The starting design is a helical minibinder of 92 residues that lies against the strands and adjoining loops of a bacterial pyrimidine/purine nucleoside phosphorylase.

Starting design: SNMADKMFDVLTDEQREELLDAFGGDEDKVKELKEKLEEFFDENGADDFDFKMREKVEKLYDFLYKEFKDDGEDAMKELKKFVGNFMRYLNQ

Target: MSQFTNVAITKEANIYFDGNVTSRSVHFADGTKKTLGIMLPGDYEFNTGAKELMEILSGDLEIQLVGEEWRKISAGESFEVPANSSFKLKIYKITDYCCSFLG

Helix 5 of the binder and the short tail after it make most of the contacts. Binder R88 rests on target Y16 and F46 and pairs with target E52, while binder N85 and Y89 line the target strand from F46 to T48. To either side, binder K80 pairs with target D18 and binder Q92 reaches the target's G49–A50 loop. Helix 2 adds a polar patch facing target E45, N47 and K88.

All structures and binding effects here come from computation and would have to be checked by experiment. Each candidate is built on the best design so far, the baseline, and compared with it.

The first candidate combines Q15->R in helix 2 with K80->Y in helix 5 and is predicted to bind worse. Arginine replaces hydrogen bonds to target E45 and N47 with a salt bridge to E45. Tyrosine leans on target F17 but reduces the salt bridge with target D18 to a hydrogen bond. Either exchange could be responsible.

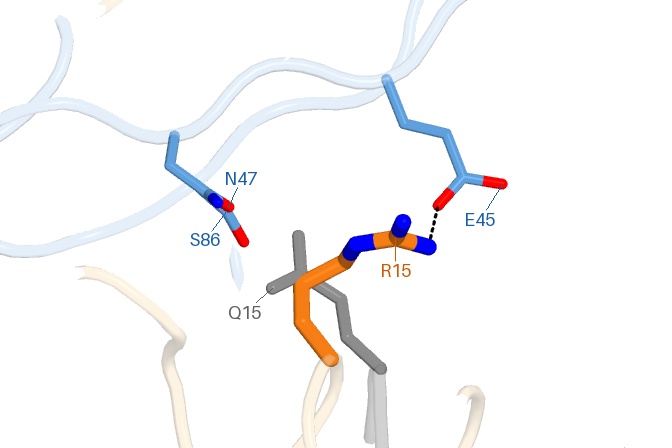
Q15->R beside target E45, N47 and S86, with the old side chain gray, the new one orange and target residues blue. Here and below, any dashes link polar atoms that lie close in one sampled model; the text goes by what most predictions agree on, which may be fewer bonds.

L11->A together with Y89->N gives a predicted loss. Binder L11, in a loop, only grazes target N47, whereas Y89 lies against target N47 and T48. The variant cannot be placed reliably on the target, so lost packing from the smaller side chains is only a plausible explanation.

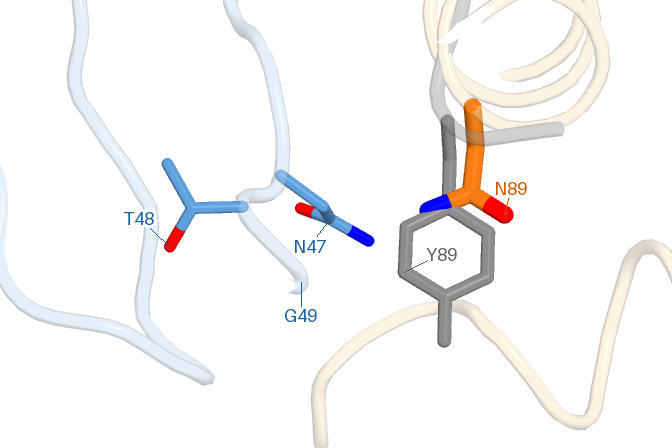
Y89->N with target N47, T48 and G49.

G84->N, in helix 5, comes out behind in the prediction. The glycine hardly meets target Y16 and F17, while asparagine contacts F17 and hydrogen-bonds to its backbone. Binder Y89 loses its packing on target N47, but other polar contacts appear, so the contacts do not readily explain the result.

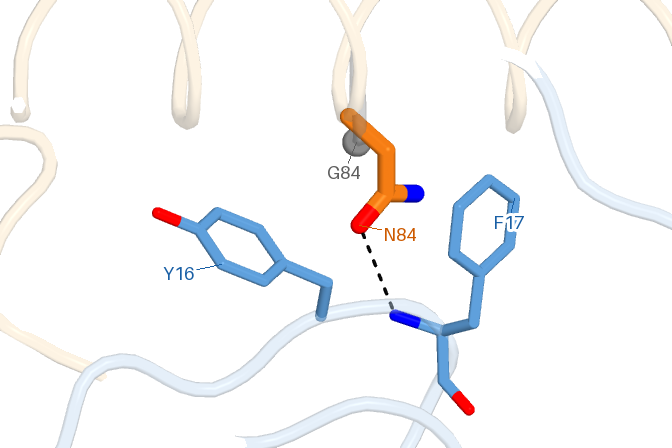
G84->N next to target Y16 and F17.

For R88->F the predicted effect is negative. The ring keeps target Y16 and F46 and reaches target F87, but it meets target E52 without the arginine's salt bridge. Binder N85 also loses its hydrogen bonds to target N47. This partly aromatic site probably needs a polar partner for its carboxylate.

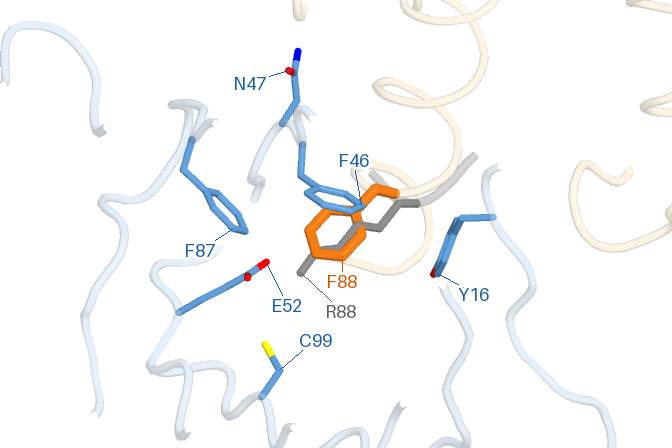
R88->F among target Y16, F46, E52 and F87.

M87->K with R88->W is predicted to bind better, and both changes enter the baseline. Tryptophan keeps target Y16 and F46, extends to target M39, F87 and Y97, and hydrogen-bonds to target E52. An indole offers both a broad aromatic face and an NH donor, which seems to suit this mixed pocket. Lysine stays on target Y16, as methionine does, and adds a hydrogen bond to the backbone of target I15, so the credit may be shared.

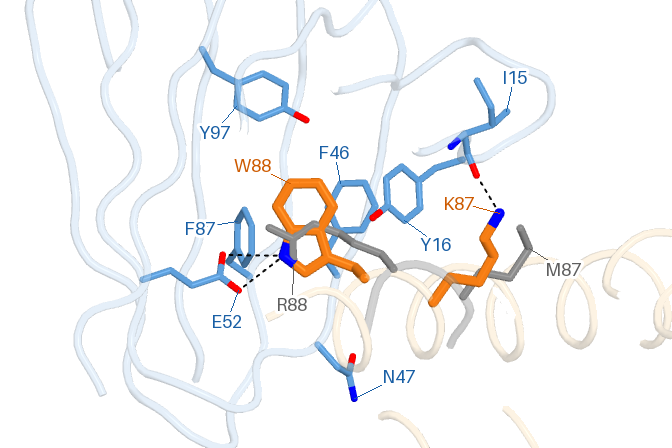
R88->W and M87->K with target I15, Y16, F46, E52, F87 and Y97.

Q15->L is inferior by the score. Leucine touches target S86 but cannot make the glutamine's hydrogen bonds to target E45 and N47, and the backbones of binder V10 and Y89 also let go of N47. The amide may help organize a polar network along this strand.

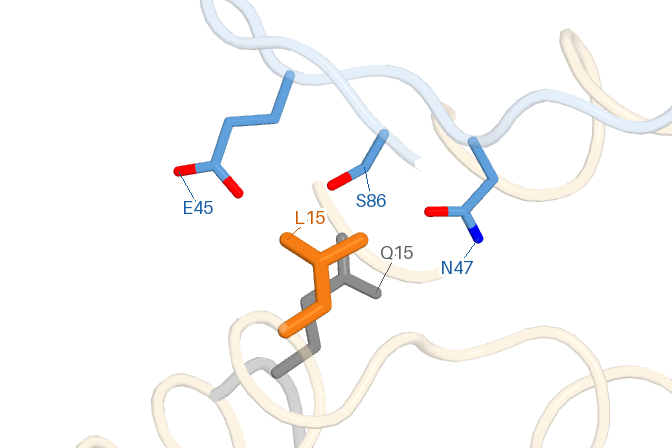
Q15->L near target E45, N47 and S86.

Pairing K52->Y, in a binder loop, with K81->R, in helix 5, brings a predicted loss. Binder position 52 stays at the fringe, near target N14, with either residue. Binder K81 forms a salt bridge with target E45 in this baseline, while arginine merely brushes target F17. That lost pairing is the likelier cause, and it shows that keeping a charge need not keep its contact.

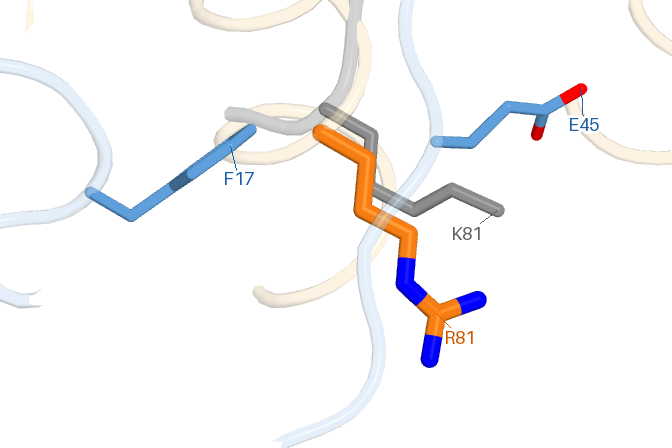
K81->R with target F17 and E45.

N85->I comes out ahead in the prediction and is carried forward. In the baseline, this helix 5 asparagine sits against target E45 and F46, without its original hydrogen bonds to target N47. Isoleucine packs against E45 and N47, plausibly covering the strand without burying an unsatisfied amide. Around it, binder Q15 gains a hydrogen bond to target S86, and binder K80 and K81 settle against target F17 and E45, respectively.

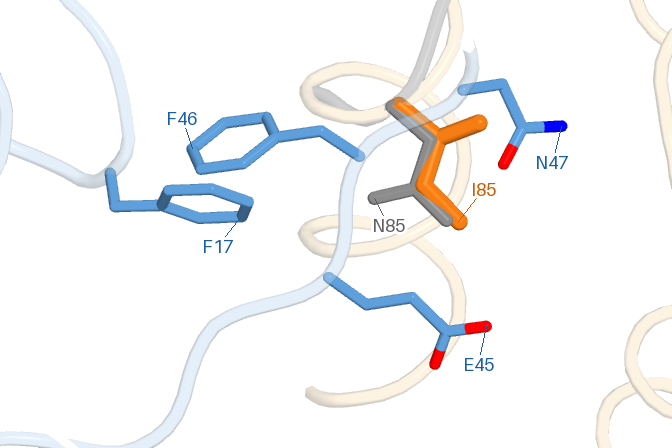
N85->I alongside target E45, F46 and N47.

T12->I plus K80->L is predicted to bind far worse. Binder T12 is a loop residue that only skims target N47 and S86, while K80 lies on target F17 and pairs with target D18. No dependable bound structure emerges. Leucine cannot form that salt bridge, which is a reasonable suspect, though the loop change may contribute.

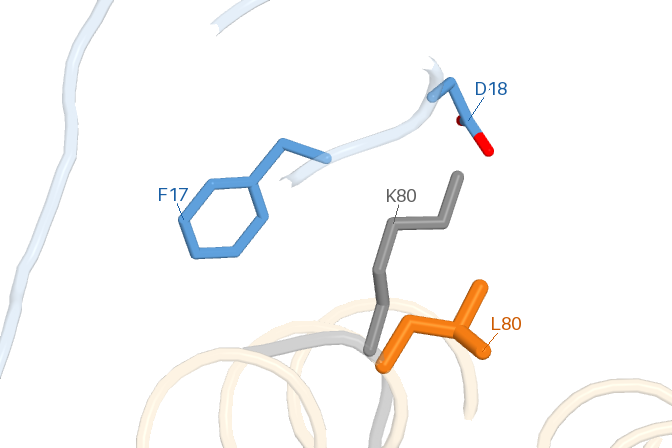
K80->L, laid onto the baseline pose, beside target F17 and D18.

W88->I produces a large predicted loss, and the binder's placement is again uncertain. A short, branched side chain presumably cannot span the pocket from target Y16 to Y97 as the indole does, and it has no donor for target E52.

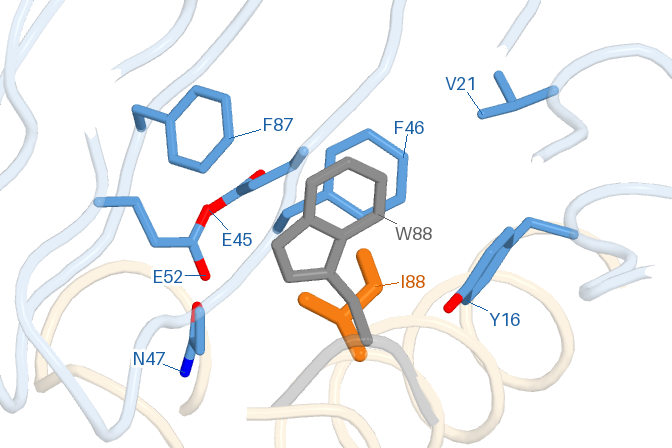
W88->I, superimposed on the baseline pose, among target Y16, F46, E52 and F87.

With K87->L and W88->R, the predicted effect is negative. Leucine keeps target Y16 but gives up the hydrogen bond to the backbone of target I15. Arginine restores the salt bridge to target E52, yet leaves target M39, F87 and Y97 untouched. The charge pair apparently does not make up for the combined losses.

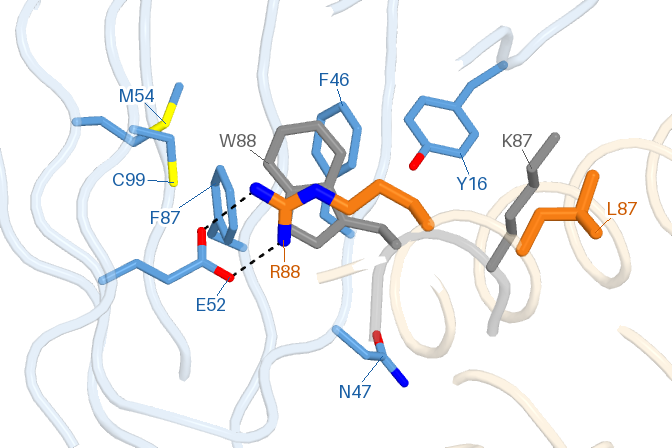
W88->R and K87->L with target Y16, F46, E52 and F87.

The candidate carrying K81->H and Y89->H falls behind in the prediction. Binder H81 holds target E45 by a hydrogen bond in place of a salt bridge. Binder H89 keeps target N47 and T48 and adds a hydrogen bond to the T48 backbone, but loses the tyrosine's contact with target G49. Weaker electrostatics or shorter reach could each account for this.

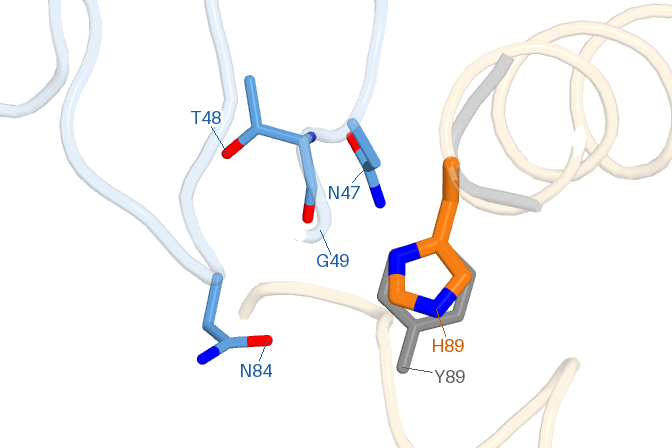
Y89->H beside target N47, T48 and G49.

Y89->K on its own is predicted to bind worse. Lysine still lies along target N47, T48 and G49, but the main-chain hydrogen bond to N47 disappears, as do some contacts of binder Q15, K80 and K81. A rigid ring may seat this end of the helix better than a flexible chain.

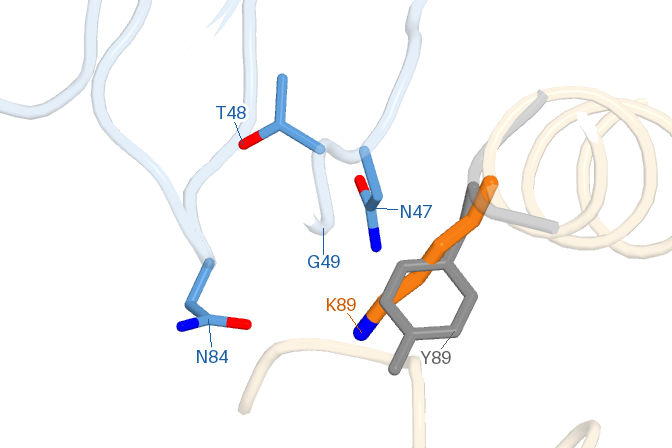
Y89->K against target N47, T48 and G49.

N91->Q, in the binder's tail, leaves predicted binding essentially unchanged and is not kept. Both amides hydrogen-bond to target Y16. Glutamine engages target K33 through its own backbone and reaches target F101, while binder K80 and W88 lose packing on target F17 and E52, respectively. These differences seem to cancel.

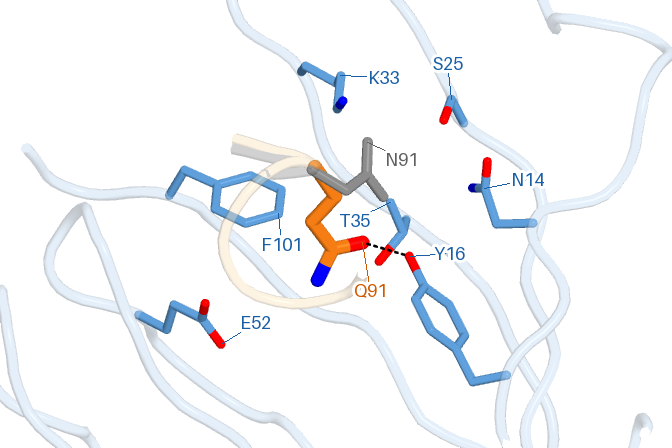
N91->Q with target Y16, K33 and F101.

Y89->S combined with N91->Q is inferior by the score. Serine retains the main-chain hydrogen bond and packing with target N47 but falls short of target T48 and G49, and binder Q92 loses its bond to the backbone of target A50. Binder Q91 again meets target Y16 and F101. Since N91->Q alone is about neutral, the missing tyrosine ring is the probable cause.

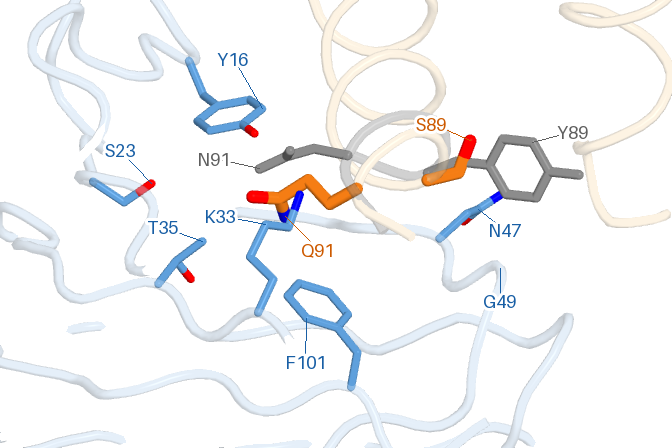
N91->Q and Y89->S near target Y16, N47, G49 and F101.

W88->M with Q92->I has a strongly negative predicted effect, and there is no trustworthy pose to inspect. Methionine lacks the indole's flat face and its donor for target E52. Isoleucine replaces a glutamine that rests on target G49, A50 and F101 and hydrogen-bonds to the A50 backbone. Earlier candidates point toward the tryptophan, but this pair does not separate the two changes.

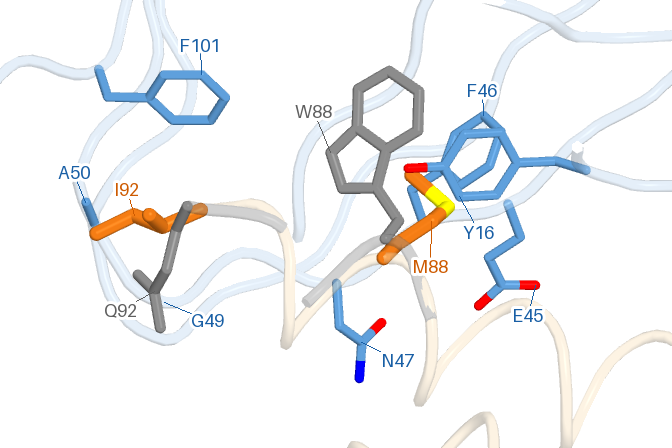
Q92->I and W88->M, placed on the baseline pose, with target Y16, F46, G49, A50 and F101.

W88->F comes out far behind in the prediction. Phenylalanine keeps only target Y16 and F46, losing target M39, F87 and Y97 along with all contact to target E52. Aromatic character alone appears insufficient without the indole's reach and NH.

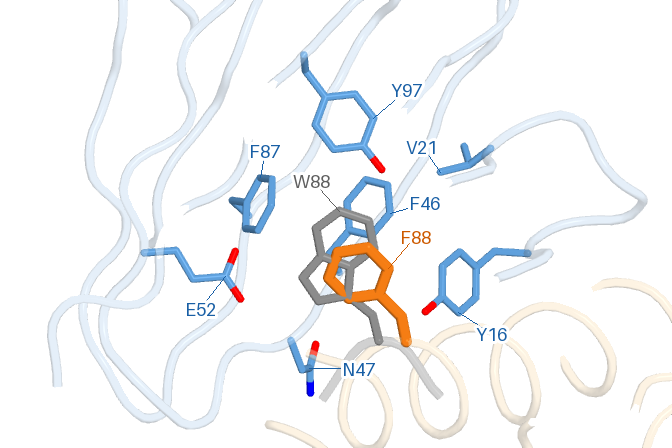
W88->F among target Y16, F46, E52, F87 and Y97.

I85->E is a predicted loss. Glutamate shifts the packing from target E45 and N47 to E45 and F46, and makes a main-chain hydrogen bond with N47. It also puts a negative charge beside target E45, and that repulsion probably outweighs the new bond.

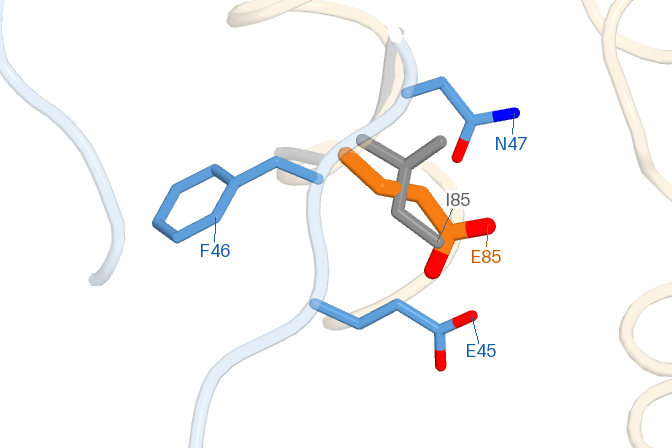
I85->E next to target E45, F46 and N47.

The best design overall carries M87->K, R88->W and N85->I. It is predicted to bind far better than the start, and its interface is modelled with confidence.

Final design: SNMADKMFDVLTDEQREELLDAFGGDEDKVKELKEKLEEFFDENGADDFDFKMREKVEKLYDFLYKEFKDDGEDAMKELKKFVGIFKWYLNQ

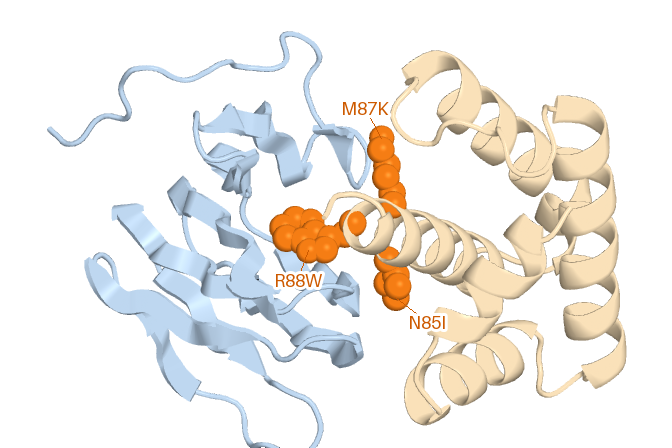
The whole final complex, with the target pale blue, the binder pale orange and side chains that differ from the start as orange spheres.

The predictions favor, above all, tryptophan at binder position 88, where it fills the pocket of target Y16, M39, F46, F87 and Y97 and donates a hydrogen bond to target E52. Along the target's E45–G49 stretch, they favor a nonpolar isoleucine at binder position 85 and a full tyrosine ring at 89, supported from helix 2 by the hydrogen-bonding amide of Q15.

Around that core, the preferred design has lysines at binder positions 80, 81 and 87, serving target D18, E45 and the I15 backbone, although the evidence for each comes only from paired changes. Binder position 91 accepts either asparagine or glutamine. The predictions argue against a smaller, purely hydrophobic residue at binder position 88, an acid at 85, leucine at 15, a short or flexible replacement at 89, and asparagine in place of the glycine at 84.